Editing a nanobody against bacterial E2/UBC family protein E

The target is bacterial E2/UBC family protein E: MEIIDKQFAALQQHFPLARRTPMSNGAVLVEIPEFDLPEGWSIAKGTVIFLLPPGYPSAQPDCFWLEPGPVRLVDGGAPTASNDANPVPGGEPRGTWFSWHLQSWNPNRDNMLTYVNVIAQRLNPAR

The starting nanobody, numbered sequentially like the target, is: QVQLQESGGGLVQPGGSLRLSCAASGRSFSNQAVGWFRQAPGKGREFVASISASGGSTDYTDSVKGRFTISRDNAKNTMYLQMNNLKPEDTATYYCARSYFRLPITDITFYYHWGQGTQVTVSS

Modelled complex:
């Protein structure tokens, strides 16, 4: 928990509205409201949502949600590798879910900021 | 589409000064850190300076500290790089870029939109 506290404090320096919610299974839900999206998306801003799995940072984060859903491309098409029905574990769907997977994760170097940058790289370009 | 346009480059003698500008059209970058990078001939693009969304925090590569000053005017959606005491090794194409993050970051992979670049040449 101490490392999560430190990393979340660093995240909040960049995203002051970020919040976290501990879950009963030991995961931590992280939400970043007012995240600016690049051009090509159906919304200009959204809430980015991801999970820190039990055992974070040794266990790596995976996938993310974006609210408000349904998130679409500006032409109305559905984004690649997404759906609107995947719930947060133990909860309700939180907008549009994106299947996005890390190629590498080093728990001694990578942190919440690096993972948010991975999300940002998925979102640009819109697809 | 968001566009970034650099201006203010040119040819200057060693010891001279230039002021670069980077104007964003379309979406404002007032909630984002912005930065300057440069690319000398035959080299990769390298970090020069970055400024926080509020303008309250800055970071500089060591070789420009004390000579370059980054600033921004959020009302004009513009950022600036004042370059003083220019040296031949400052010769490069200078690029502005914007980040999703609000505090300065030196890692180029954290910047997602880039300008076209403006040439700075320091030569006698």
């Amino acid at each position: 928990m101490e490392i999560i506290d430190k990393q979340f404090a660093a995240l909040q320096q960049h995203f002051p509205l970020a919040r976290r919610t501990p879950m009963s299974n030991g995961a931590v839900l992280v939400e970043i409201p007012e995240f600016d999206l690049p051009e090509g998306w159906s919304i200009a801003k959204g809430t980015v949502i991801f999970l820190l799995p039990p055992g974070y940072p040794s266990a790596q984060p995976d996938c993310f949600w974006l609210e408000p859903g349904p998130v679409r491309l500006v032409d109305g098409g559905a984004p690649t590798a997404s759906n609107d029905a995947n719930p947060v574990p133990g909860g309700e769907p939180r907008g549009t879910w994106f299947s996005w997977h890390l190629q590498s994760w080093n728990p001694n170097r990578d942190n919440m900021l690096t993972y948010v940058n991975v999300i940002a790289q998925r979102l640009n370009p819109a697809r | 589409q968001v566009q970034l346009q650099e201006s203010g480059g040119g040819l200057v003698q060693p010891g001279g000064s230039l002021r670069l500008s980077c104007a964003a059209s379309g979406r404002s970058f007032s909630n984002q850190a912005v930065g300057w990078f440069r690319q000398a001939p035959g080299k990769g693009r390298e970090f020069v300076a970055s400024i926080s969304a509020s303008g309250g925090s800055t970071d500089y590569t060591d070789s420009v500290k004390g000579r370059f000053t980054i600033s921004r005017d959020n009302a004009k959606n513009t950022m600036y790089l004042q370059m003083n005491n220019l040296k031949p090794e400052d010769t490069a194409t200078y690029y502005c870029a914007r980040s999703y993050f609000r505090l300065p970051i030196t890692d180029i992979t954290f910047y997602y939109h880039w300008g076209q670049g403006t040439q700075v040449t320091v030569s006698s």

All structures here, and all verdicts on whether an edit raises, lowers or preserves binding, are computed rather than measured.

The first mutant carries R102L and F110Y, both in CDR3. In the parent, the best design so far, Arg102 rests against target His14 and Pro16, and Phe110 against target Asn117. The pair makes for a far worse predicted binder, and the parent stays. No reliable binding pose emerges, so contacts cannot show which edit is responsible.

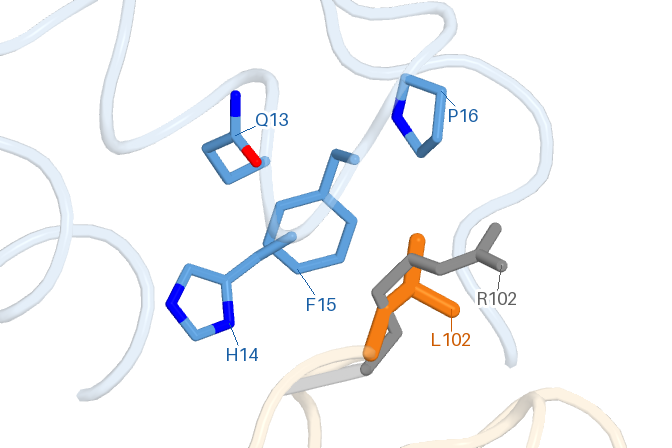
R102L is laid onto the parent's pose by target Gln13, His14 and Pro16, with the old side chain gray, the new one orange and target residues blue. These views use one predicted model apiece and draw its polar contacts as dashes; the description keeps to bonds found in a majority of the models.

Next come N31R in CDR1 and Y100V in CDR3. Asn31 only grazes target Lys45, while Tyr100 lies against target Phe35, Pro38 and Ala120. Modelled binding moves upward, and this mutant becomes the parent. Arg31 forms a salt bridge with target Asp36, though near the like-charged Lys45, and Val100 retains target Phe35 and Ala120. Binder Ser28 now meets target Asp36, and Arg102 hydrogen-bonds to the backbone of target Gln13, while Val2 loses a bond to target Glu39. The charge pair, the compact valine or both may help.

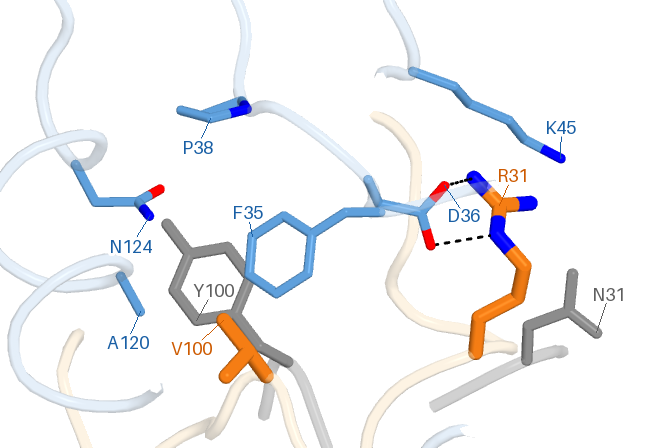
Y100V and N31R are shown with target Phe35, Asp36, Lys45 and Ala120.

R31G and L103G remove the arginine paired with target Asp36 and a CDR3 leucine lying against target Gln13 and His14. This is a large predicted loss for binding. Gly31 has no lasting contact, and Gly103 keeps only the backbone hydrogen bond to target His14. Lost side-chain contacts and more flexible loops are both plausible causes.

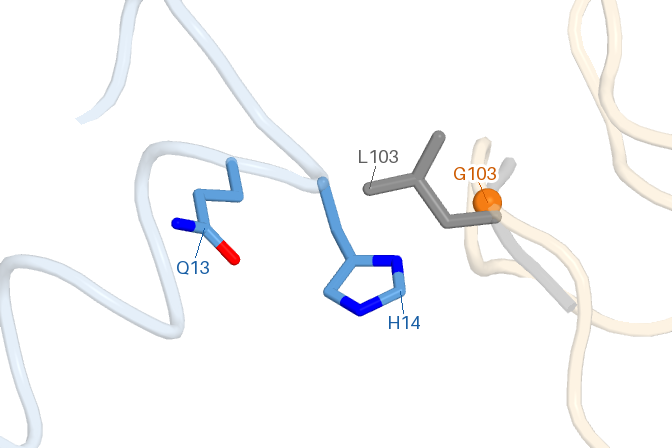
L103G is shown with target Gln13 and His14.

F101Q and R102Y change adjacent CDR3 residues. Phe101 nestles among target His14, Phe15, Leu113, Val116 and Asn117, and Arg102 reaches target Gln13, His14 and Pro16. With both edits, the target is expected to find the nanobody a far looser partner. The complex cannot be modelled with confidence, but polar glutamine probably suits the largely hydrophobic site poorly.

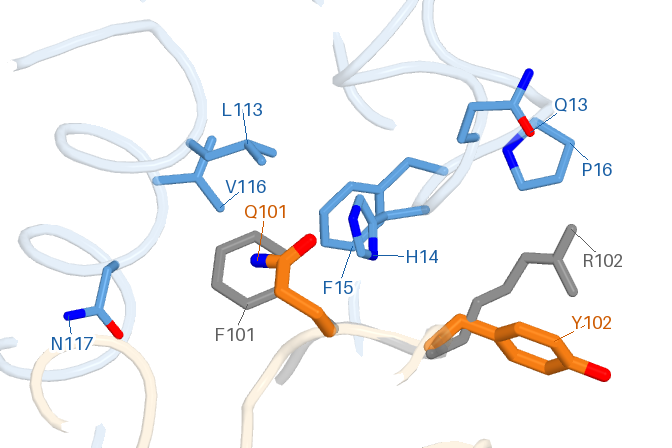
F101Q and R102Y are laid onto the parent's pose near target His14, Phe15, Pro16 and Leu113.

F101L and Y112P replace that same phenylalanine and a CDR3 tyrosine touching target Asn124. The computed verdict is strongly affinity-reducing, again without a dependable pose. Leucine may not fill the space of a flat ring, or proline may distort the loop.

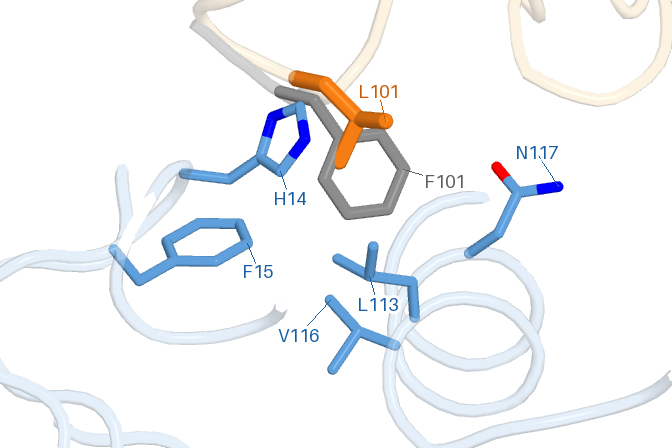
F101L is shown with target His14, Phe15, Leu113, Val116 and Asn117.

R31N and L103Q exchange the arginine at target Asp36 and the leucine at target Gln13 and His14 for amides. They make for an essentially unchanged predicted binder, and the parent is retained. Asn31 hardly reaches the target, while Gln103 keeps the contacts with target His14 and hydrogen-bonds to the backbone of target Gln13. Either the salt bridge matters little or the glutamine compensates for it.

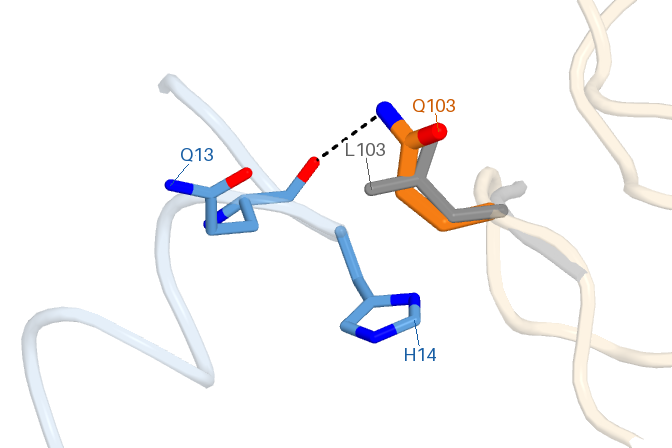
L103Q is shown with target Gln13 and His14.

V100Q and Y112I alter the valine on target Phe35 and Ala120 and the tyrosine on target Asn124. Predicted binding rises, and both edits are carried forward. Gln100 preserves the packing and adds hydrogen bonds to target Asn124 and the backbone of target Asp36. Ile112 still touches target Asn124, now joined by binder His113, although Arg102 loses its bond to target Gln13. The gain could come from the new bonds or from a better fit of the smaller isoleucine.

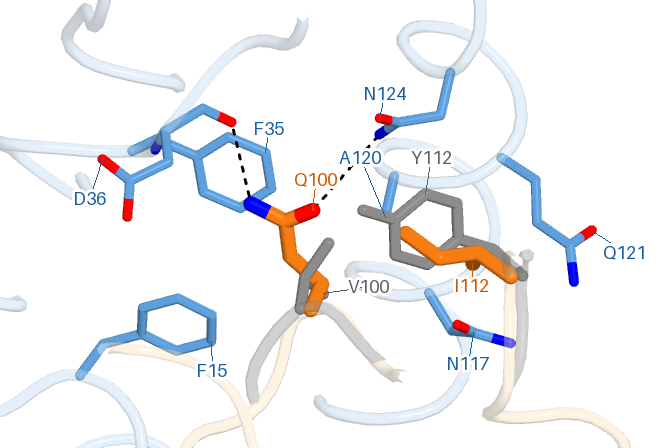
V100Q and Y112I are shown with target Phe35, Asp36, Ala120 and Asn124.

In CDR3, I105E and F110P replace an isoleucine beside target His14 and a ring lying on target Leu113 and Asn117. The result is a large computed loss for binding. Both new residues make only glancing contact, the pose shifts, and binder Arg27 loses its backbone partners, target Leu37 and Pro38. A few new contacts form elsewhere, but they apparently cannot replace the hydrophobic packing.

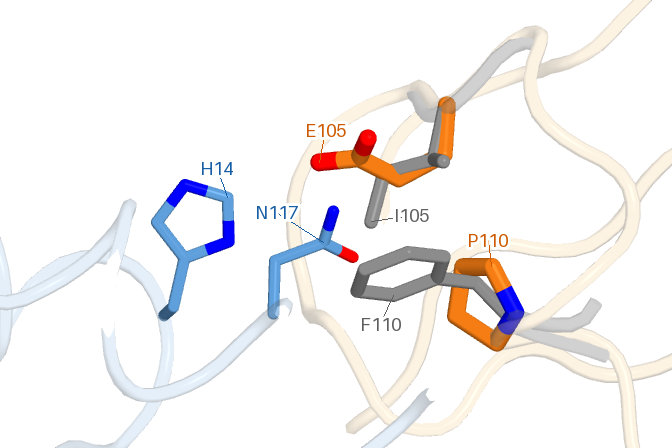
F110P and I105E are shown by target His14 and Asn117, with the parent laid onto the new pose.

S28N and R102I change the CDR1 serine touching target Asp36 and the arginine on target His14 and Pro16. The target is predicted to find this mutant a much looser partner. Its placement is uncertain, though one possibility is that branched isoleucine cannot lie along the surface as flexible arginine does.

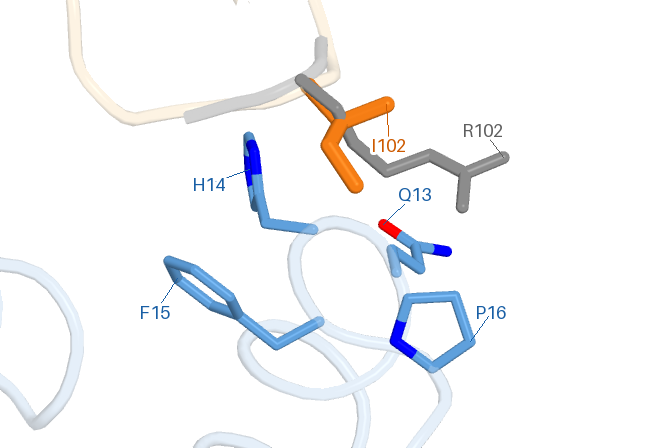
R102I is laid onto the parent's pose near target Gln13, His14 and Pro16.

S99T and Q100V involve a CDR3 serine with no lasting target contact and the glutamine bonded to target Asp36 and Asn124. The prediction is affinity-enhancing, making this the new parent. Thr99 likewise has no steady contact, Val100 keeps target Phe35 and Ala120 but forgoes the hydrogen bonds, and Arg102 regains its bond to target Gln13. Threonine may help shape the loop, which contacts alone cannot show. The glutamine's bonds seem dispensable, so the earlier gain may owe more to Y112I.

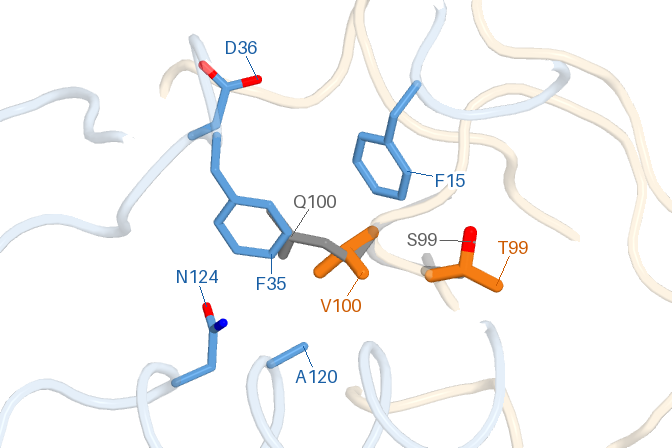
Q100V and S99T are shown with target Phe35, Asp36, Ala120 and Asn124.

R31M removes the charge facing target Asp36, and F101Y adds a hydroxyl to the ring beside target Phe15, Leu113 and Val116. Together they make for a far worse modelled binder. Met31 only brushes target Asp36, while Tyr101 keeps most of the packing and hydrogen-bonds to the target backbone at Leu113 and Asn117. Since losing Arg31 is tolerated in an earlier mutant, the hydroxyl is the likelier cause: removing it from water may cost more than its bonds repay.

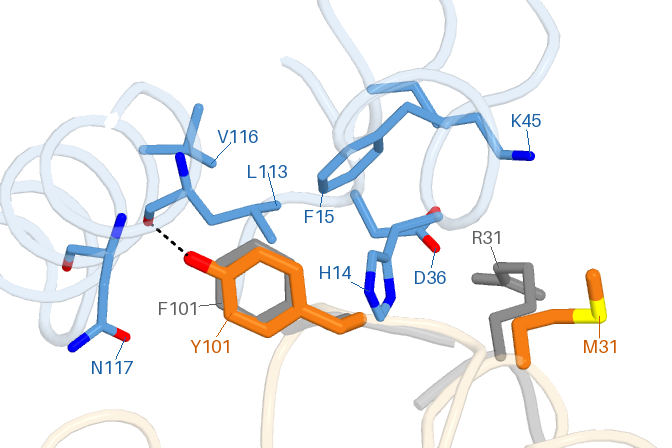
F101Y and R31M are shown with target Phe15, Asp36, Leu113 and Asn117.

F110N and I112V shrink the phenylalanine covering target Leu113, Thr114 and Asn117 and the isoleucine at target Asn124. Computed binding moves sharply downward, and no trustworthy pose is found. Exchanging a hydrophobic ring for a small amide is the more drastic edit and probably the more costly.

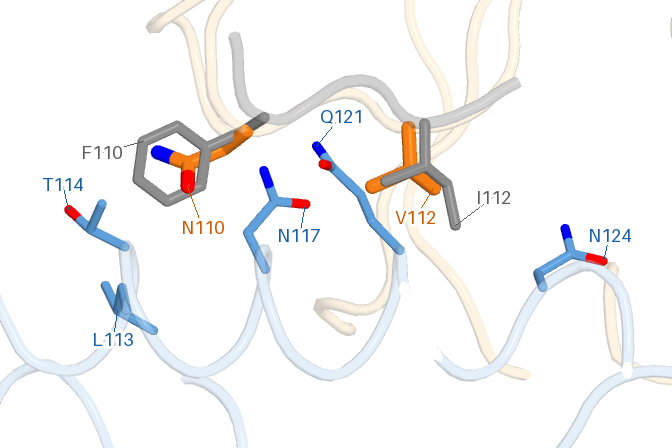
F110N and I112V are shown with target Leu113, Thr114, Asn117 and Asn124.

F101Y and F110H put more polar rings in place of two phenylalanines that both touch target Leu113 and Asn117. This is a heavy predicted loss for binding. The pose is unresolved, but the result suggests that this target helix prefers nonpolar neighbors.

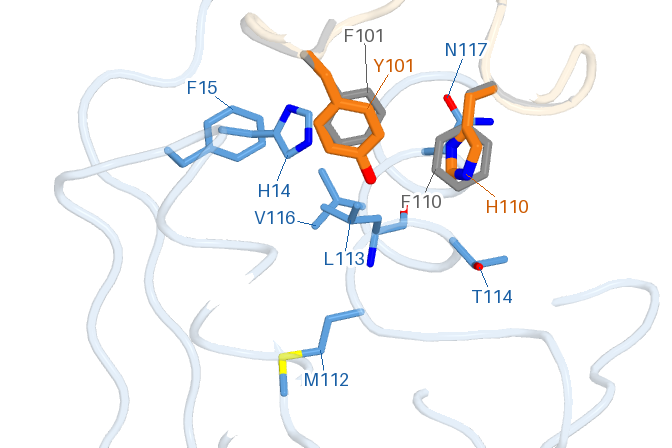
F101Y and F110H are laid onto the parent's pose near target Phe15, Leu113 and Asn117.

R31F and R102T replace two arginines, one paired with target Asp36 and the other spanning target Gln13, His14 and Pro16. The target is expected to find this mutant a looser partner. Phe31 touches target Asp36 without a salt bridge, and Thr102 hydrogen-bonds to target His14 but misses Gln13 and Pro16. Those bonds may explain why the loss is milder than in the other mutants at position 102.

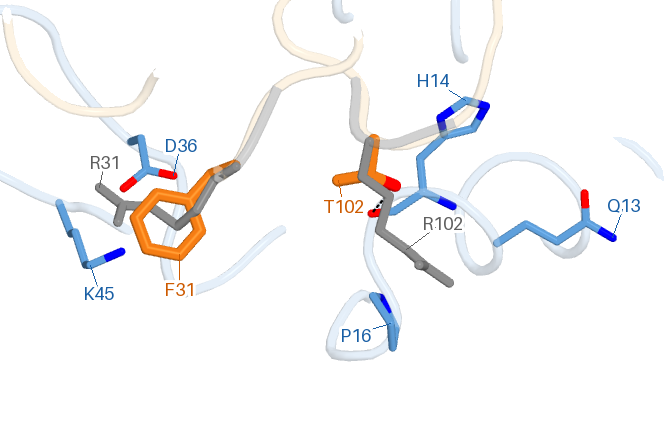
R102T and R31F are shown with target Gln13, His14, Pro16 and Asp36.

L103T shortens the leucine at target Gln13 and His14, and F110G deletes the ring over target Leu113, Thr114 and Asn117. The pair is modelled as strongly affinity-reducing. No convincing complex forms, plausibly because too much nonpolar surface is gone.

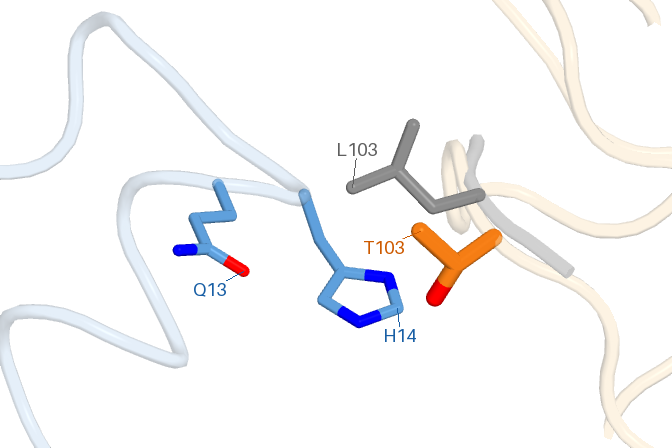
L103T is shown with target Gln13 and His14.

L103M and F110L offer different nonpolar side chains to those same two target patches. They make for a predicted binder about equal to the parent, which stays. Met103 keeps its packing and backbone bond with target His14, and Leu110 still covers target Leu113 and Asn117. Position 110 thus seems to need hydrophobic bulk more than aromaticity.

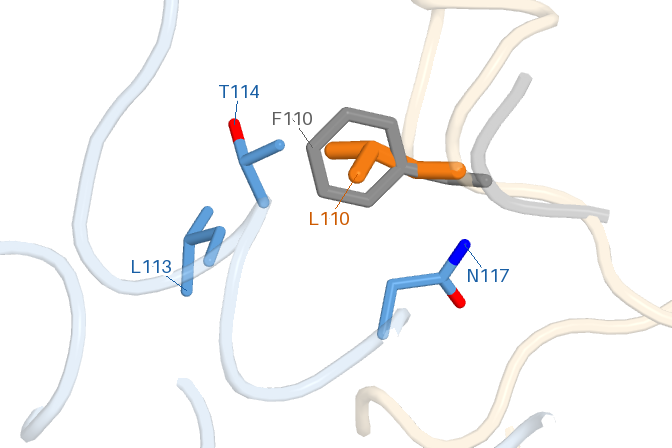
F110L is shown with target Leu113, Thr114 and Asn117.

F101H and F110W swap the rings that share target Leu113 and Asn117. The computed result is a large loss for binding. His101 keeps only target His14 and Phe15, Trp110 retains target Leu113 and Asn117, and Arg102 loses its bond to target Gln13. Histidine's failure to bridge the two target helices is a likely cause, though tryptophan may also be too large.

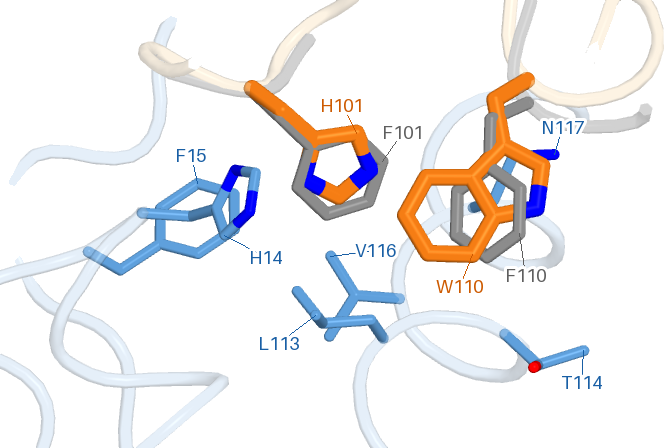
F101H and F110W are shown with target His14, Phe15, Leu113 and Asn117.

The best design carries N31R, S99T, Y100V and Y112I, has a confidently modelled interface, and is predicted to bind far better than the start: QVQLQESGGGLVQPGGSLRLSCAASGRSFSRQAVGWFRQAPGKGREFVASISASGGSTDYTDSVKGRFTISRDNAKNTMYLQMNNLKPEDTATYYCARTVFRLPITDITFYIHWGQGTQVTVSS

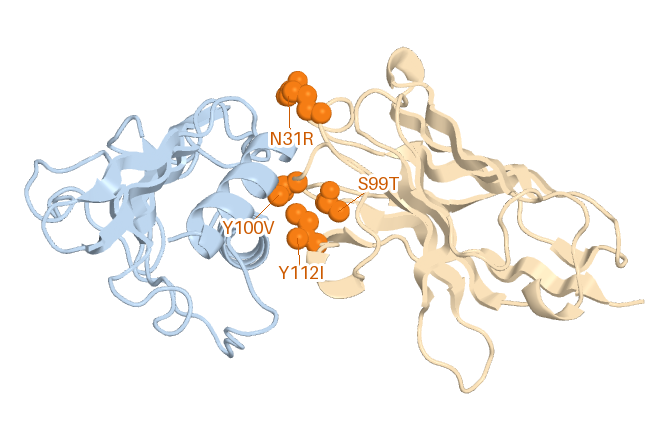
The final complex shows the target in pale blue and the binder in pale orange, with side chains that differ from the start as orange spheres.

For this target, the predictions favor a largely hydrophobic CDR3 spanning the target helices around His14 and Leu113 to Ala120. Because edits come in pairs, each position's preference is an inference. Binder Phe101 is central, and every mutant replacing it fares far worse. Position 110 suits phenylalanine or leucine. Around target His14, the favored binder residues are Arg102, Ile105 and a fairly long side chain at 103, whether leucine, methionine or glutamine.

The predicted gains lie around that core: compact Val100 against target Phe35 and Ala120, Thr99 beside it, Ile112 at target Asn124, and Arg31 opposite target Asp36, although that salt bridge appears replaceable. The predictions argue against polar groups at binder positions 101 and 110, against giving up Arg102, and against glycine or proline at the contact positions tested. Extra hydrogen bonds alone are no assurance of better predicted binding.